User: The target is RNA polymerase sigma factor SigI.

Target sequence: MSANQMTLGGAFNIPLENNISQVQQGNEILRNSIIESYKPFIKKVVSKVCNRFIDQTMDEFSVGLVAFNEAINQYQNGQGSKFLTFADMVIRRRIIDFIRKESRQVRHIYLDQTKPSDENTMEESFIEQQAAIDHYEEQRRIQERTEQIESYRALLLDYGITFDVLSKHCPKHADARENAKVSAKLLVEHKELVAYLKKKKQLPIKDLLQFVSCSRKTIERNRKYIIALALIYIGGFSALRSYIEPEMETVQ

Starting nanobody, numbered sequentially along the chain: DVQLQESGGGSVQAGGSLTLSCTASGLYAWYSDMGWYRQAPGKERELIATITSDGTTNYKDSVQGRFIITRDNTGDNTKSTVTLQMNRLKPEDTAVYYCNTRNDFTGRQTWGQGTRVTVSS

Structure prediction before any mutation:
Amino acid sequence: MSANQMTLGGAFNIPLENNISQVQQGNEILRNSIIESYKPFIKKVVSKVCNRFIDQTMDEFSVGLVAFNEAINQYQNGQGSKFLTFADMVIRRRIIDFIRKESRQVRHIYLDQTKPSDENTMEESFIEQQAAIDHYEEQRRIQERTEQIESYRALLLDYGITFDVLSKHCPKHADARENAKVSAKLLVEHKELVAYLKKKKQLPIKDLLQFVSCSRKTIERNRKYIIALALIYIGGFSALRSYIEPEMETVQ
Amino acid sequence: DVQLQESGGGSVQAGGSLTLSCTASGLYAWYSDMGWYRQAPGKERELIATITSDGTTNYKDSVQGRFIITRDNTGDNTKSTVTLQMNRLKPEDTAVYYCNTRNDFTGRQTWGQGTRVTVSS
Repeated sequence: MSANQMTLGGAFNIPLENNISQVQQGNEILRNSIIESYKPFIKKVVSKVCNRFIDQTMDEFSVGLVAFNEAINQYQNGQGSKFLTFADMVIRRRIIDFIRKESRQVRHIYLDQTKPSDENTMEESFIEQQAAIDHYEEQRRIQERTEQIESYRALLLDYGITFDVLSKHCPKHADARENAKVSAKLLVEHKELVAYLKKKKQLPIKDLLQFVSCSRKTIERNRKYIIALALIYIGGFSALRSYIEPEMETVQ
Repeated sequence: DVQLQESGGGSVQAGGSLTLSCTASGLYAWYSDMGWYRQAPGKERELIATITSDGTTNYKDSVQGRFIITRDNTGDNTKSTVTLQMNRLKPEDTAVYYCNTRNDFTGRQTWGQGTRVTVSS
């Protein structure tokens, strides 16, 4: 592959996002190539936020260029957005902050406001700013959930449990699911039961029966589901816990 | 995740004492190991004391005999409070002190915001 193919958005058959990963691993030659190749994108984003023409000599372009480089460092593939969508958001936030700091240079900004169509552009800029903030916060929530799901999956494997197995062993009726949640909560409230679970990788059915109101057969039938719920509580999977038990947060 | 609330810290003359406190909150707080780290200006963060969920303690040599870590688990599993009693403080103990928890099941760690301790000569 020639260097020209890399500067045109990466090597043959390599998505831009894979090239970002290589840059994050230390490929500084590729970093510089990507930044140079995407200067037109940076100009477009900065010009749209500023609602005026921007060239490479202006402070706004330099802010956008720094923001684009930071986006390269911060990007995490698989978080639901493509790199350029993420970079757009990072650049917009940095430019908005810059404009607010430079508000005393109103003369420069007012010279770029000319026609009634600018009113729609200004309103769209505020809407875009709010949408960028909302998108950033949603990306953080998605990343937290993804990390917890992966950690939970790994923990479940220590107990011989997969998500496929859980889907097949999930109680069909809401009453049975609620009973399993109660059983898991009673388990996690007793240190000796939790110690048994950690050591043996098995539900302490005999001792758990002293605290629950359901039959041994019910506990045995639902044992994998009860273990899975207990591990959510014990493992501190707060993002997963609030999905399952939103009322627990108000009782604390 | 465990919620952490730190307290204590401040300024004291050499030879004095301070007590730091860290409360871990959450349904599983009992099942977390807890400890204290510190970071002096221009230096790397260092582990200085740990206490397991069942009370086993370990100390870095530089604080052994001067610092005492204790743990108070209440009658339920929603809170655990760790206290670091720092005695015979030296100017070298000046640092930001961080509470840390480590989940026994996942190994996942949670950090406090940090508490400044300044020891004047």

Model: Every structure and binding outcome discussed here is computed rather than measured.

User: What does T106P do in the nanobody's CDR3?

Model: It is predicted to be severely damaging. Thr106 rests against the target's Gly235 and Phe237, but with proline no reliable binding arrangement emerges. Proline removes the hydroxyl and constrains the backbone, either of which could matter.

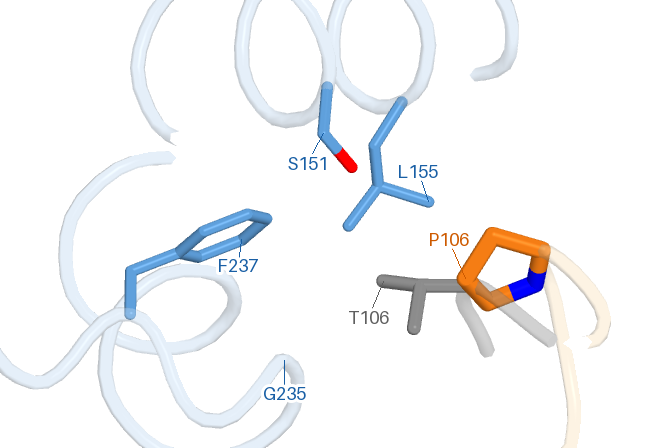
T106P laid onto the earlier design's pose near target Gly235 and Phe237, with the old side chain gray, the new one orange and target residues blue. Only one of the repeated predictions is pictured each time, with dashes for its possible hydrogen bonds; the text follows the consensus of the predictions, so the two can differ.

User: What about L27Q in CDR1?

Model: This is expected to enhance affinity, and it becomes the template. Leu27 lies against the target's Tyr233, whereas glutamine just grazes target Arg241. The binder's Tyr31 gains contact with target Ile234, while its Arg108 loses a hydrogen bond to target Gly236. A polar residue may suit the arginine's surroundings, though so light a contact explains little.

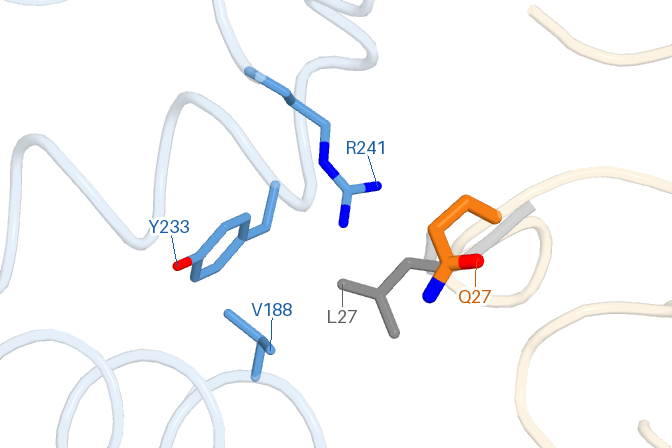
L27Q with target Val188, Tyr233 and Arg241.

User: How does T106K fare?

Model: It comes out far behind in the prediction. Threonine's contacts with target Gly235 and Phe237 give way to an uncertain placement of the whole nanobody. A long, charged side chain may not fit there.

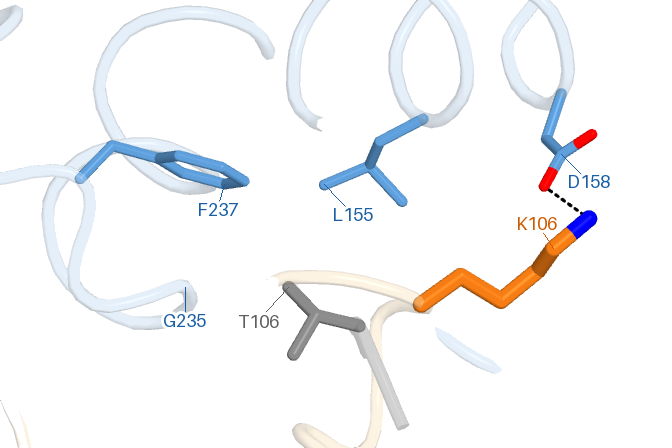
T106K with target Leu155, Asp158, Gly235 and Phe237.

User: And T106I?

Model: The modelled interface deteriorates sharply, again without a dependable pose. Isoleucine is branched like threonine but larger and without a hydroxyl, suggesting that the spot beside target Gly235 and Phe237 needs something small, polar or both.

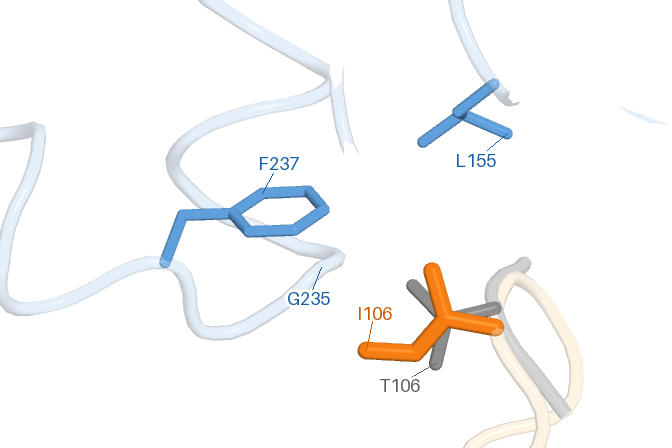
T106I with target Leu155, Gly235 and Phe237.

User: What happens with Y31N in CDR1?

Model: It is expected to reduce affinity. Tyr31 hydrogen-bonds to the backbone of target Val188 and nestles against that residue, Lys191, Val194 and Ile234. Asparagine only brushes the last two, probably being too short to replace the ring and its hydroxyl. The nanobody shifts, and its Phe105 loses contact with target Leu155.

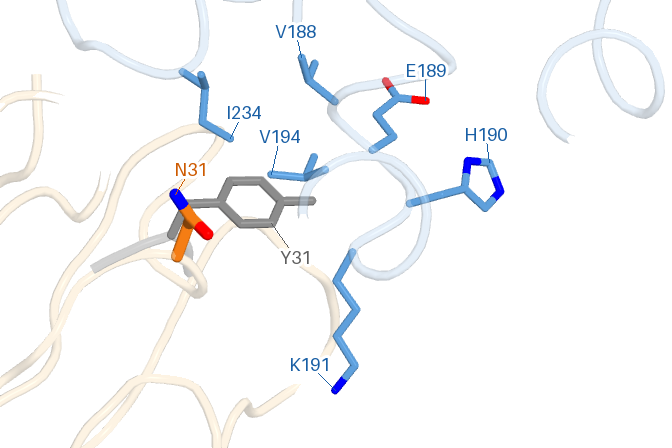
Y31N with target Val188, Lys191, Val194 and Ile234.

User: What does D104K do in CDR3?

Model: It is predicted to be highly damaging. Asp104 forms a salt bridge with the target's Lys198, and the lysine design has no trustworthy pose. The likely cause is that reversing the charge turns attraction into repulsion.

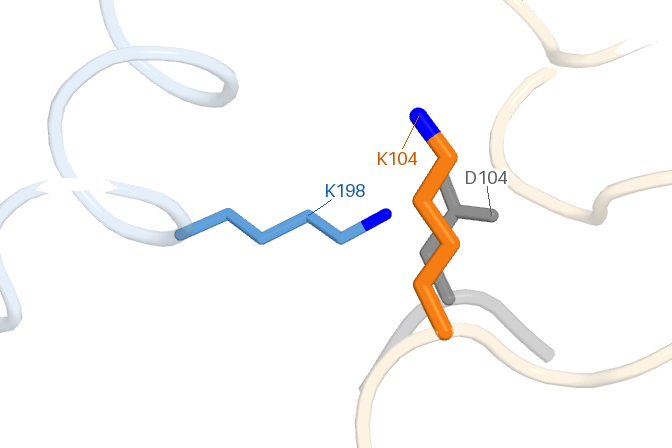
D104K laid onto the earlier design's pose, with target Lys198.

User: How about W30F in CDR1?

Model: This design comes out behind in the prediction. Both rings lean on the target's Lys191, although the pose changes. Tryptophan's broader face may cover the lysine's hydrocarbon stretch better, but the contacts alone do not account for the difference.

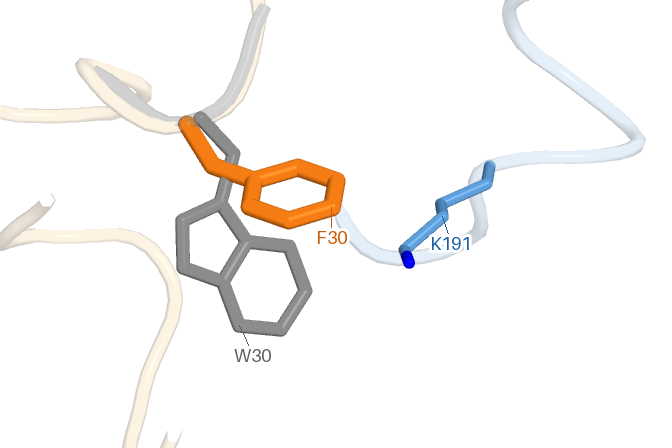
W30F with target Lys191, the old binder laid onto the new pose.

User: And its neighbour, A29I?

Model: The modelled interface improves, so this mutation joins L27Q in the template. Neither alanine nor isoleucine touches the target consistently. The nanobody repositions, and its Asp104 trades the salt bridge with target Lys198 for a hydrogen bond through its own backbone. Isoleucine might shape CDR1 indirectly, but no direct contact explains the gain.

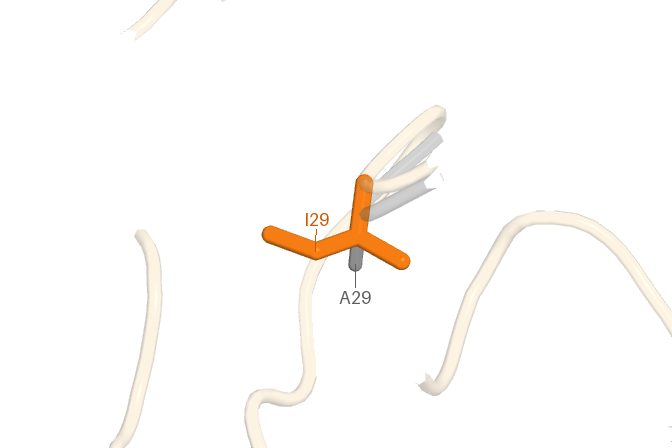
A29I, the old binder laid onto the new pose, with no target residue close enough to draw.

User: What is the effect of Y28L?

Model: Predicted affinity falls. Leucine keeps this CDR1 tyrosine's contacts with target Val188 and Tyr233 and adds Ile234, and the binder's Asp104 regains its salt bridge. However, the pose moves, separating binder Trp30 from target Lys191 and binder Tyr31 from target Ile234. The aromatic ring may help seat the rest of the loop.

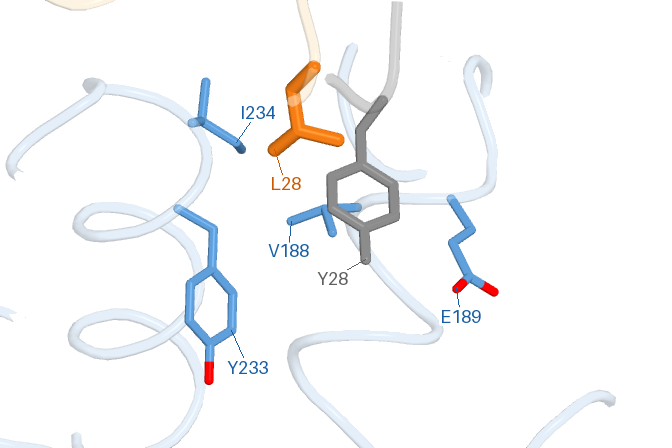
Y28L with target Val188, Tyr233 and Ile234.

User: What about R108K in CDR3?

Model: It is predicted to be tolerated, with no real change, and the template keeps arginine. Here Arg108 only skims the target's Gly236, and lysine makes no lasting contact in a shifted pose. There is apparently little to lose at this position in this template.

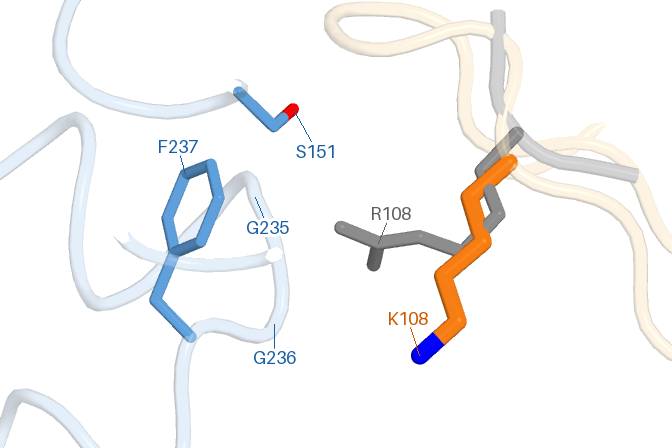
R108K with target Ser151, Gly235, Gly236 and Phe237.

User: How does F105P fare?

Model: It is expected to reduce affinity drastically. Phe105, in CDR3, sits among the target's Leu155, Val194, Lys198, Leu231 and Ile234, a largely hydrophobic patch on its helices. With proline the complex cannot be modelled convincingly, presumably because the patch goes unfilled, the loop is distorted, or both.

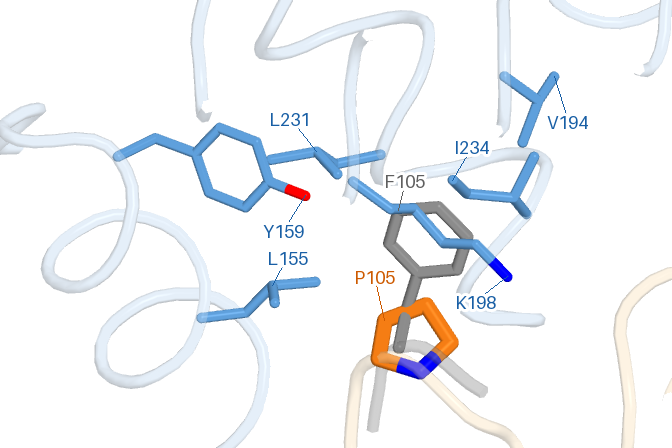
F105P with target Leu155, Val194, Lys198, Leu231 and Ile234.

User: What does Y31N do now that the template carries Ile29?

Model: It again comes out behind in the prediction. Tyrosine's hydrogen bond to target Val188 and its close packing give way to faint contact with target Val194 and Ile234. The binder's Asp104 recovers its salt bridge as the pose shifts, but that apparently does not compensate.

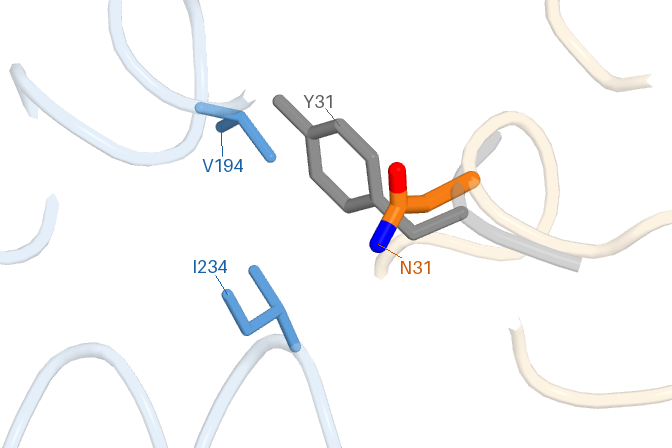
Y31N with target Val194 and Ile234, the old binder laid onto the new pose.

User: And T106S?

Model: This is predicted to be advantageous and enters the template. Serine keeps threonine's contacts with target Gly235 and Phe237 and adds a hydrogen bond to the Gly235 backbone. In the adjusted pose, binder Arg108 forms a salt bridge with target Glu144 and a hydrogen bond to the backbone of target Gly236. Binder Tyr28 reaches target Ile234, while binder Asp104 loses its hydrogen bond to target Lys198. Taken with proline, lysine and isoleucine, this suggests a tight site that suits a small side chain bearing a hydroxyl.

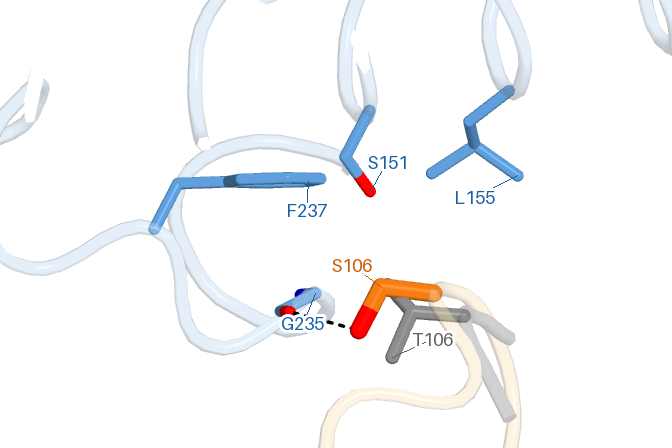
T106S with target Ser151, Leu155, Gly235 and Phe237.

User: What happens with F105W?

Model: The modelled interface deteriorates. Tryptophan retains most of phenylalanine's partners, but exchanges target Leu155 for Leu197 as the nanobody moves. The larger ring probably fits this patch less well.

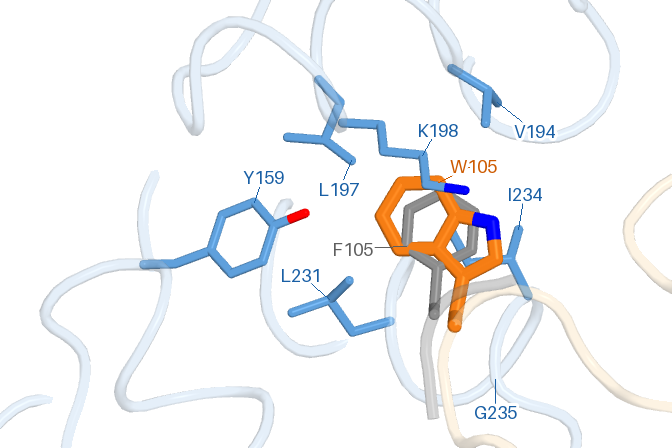
F105W with target Val194, Leu197, Lys198, Leu231 and Ile234.

User: What about N103S in CDR3?

Model: It is expected to reduce affinity. Asn103 hydrogen-bonds to the backbone of target Ile234 and lies against target Gly235. Serine hardly reaches either, probably because it is shorter. The pose also shifts, and binder Phe105 loses contact with target Leu155.

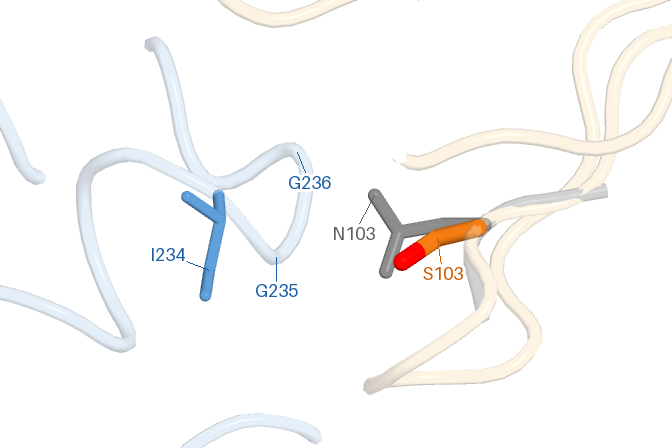
N103S with target Ile234, Gly235 and Gly236.

User: Which design is best overall?

Model: The one carrying L27Q, A29I and T106S. It comes out far ahead of the starting nanobody in the prediction, and its interface is modelled with confidence.

Its sequence is: DVQLQESGGGSVQAGGSLTLSCTASGQYIWYSDMGWYRQAPGKERELIATITSDGTTNYKDSVQGRFIITRDNTGDNTKSTVTLQMNRLKPEDTAVYYCNTRNDFSGRQTWGQGTRVTVSS

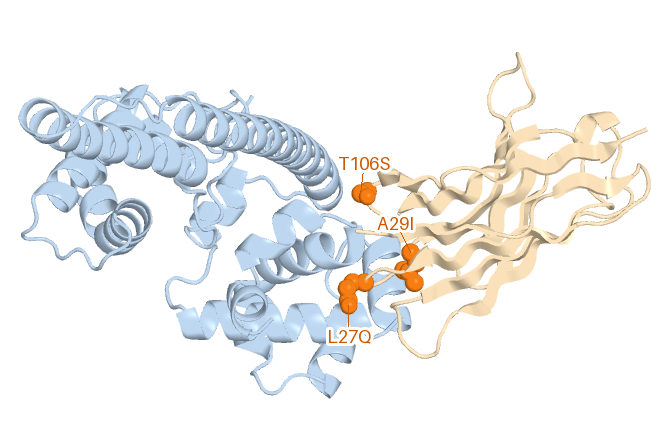
The whole final complex, with the target pale blue, the binder pale orange and side chains that differ from the start as orange spheres.

User: What does this target want from a binder?

Model: The predictions favor a CDR3 that combines hydrophobic packing with hydrogen bonds to the target backbone from Ile234 to Gly236. The binder's Phe105 fills the patch around target Val194, Leu231 and Ile234, Asn103 has the reach to bond with Ile234, and a small serine at 106 bonds with Gly235. Binder Arg108 pairs with target Glu144, although lysine is tolerated in a template lacking that salt bridge.

In CDR1, they favor large aromatics: the binder's Tyr28, Trp30 and Tyr31 together cover target Val188, Lys191, Val194, Tyr233 and Ile234. Glutamine is preferred to leucine at binder position 27, beside target Arg241, and isoleucine to alanine at 29, for reasons that remain unclear.

The changes they disfavor in the binder are proline at 105 or 106, larger side chains at either position, lysine at 104 facing target Lys198, and smaller replacements for Asn103 or the CDR1 aromatics.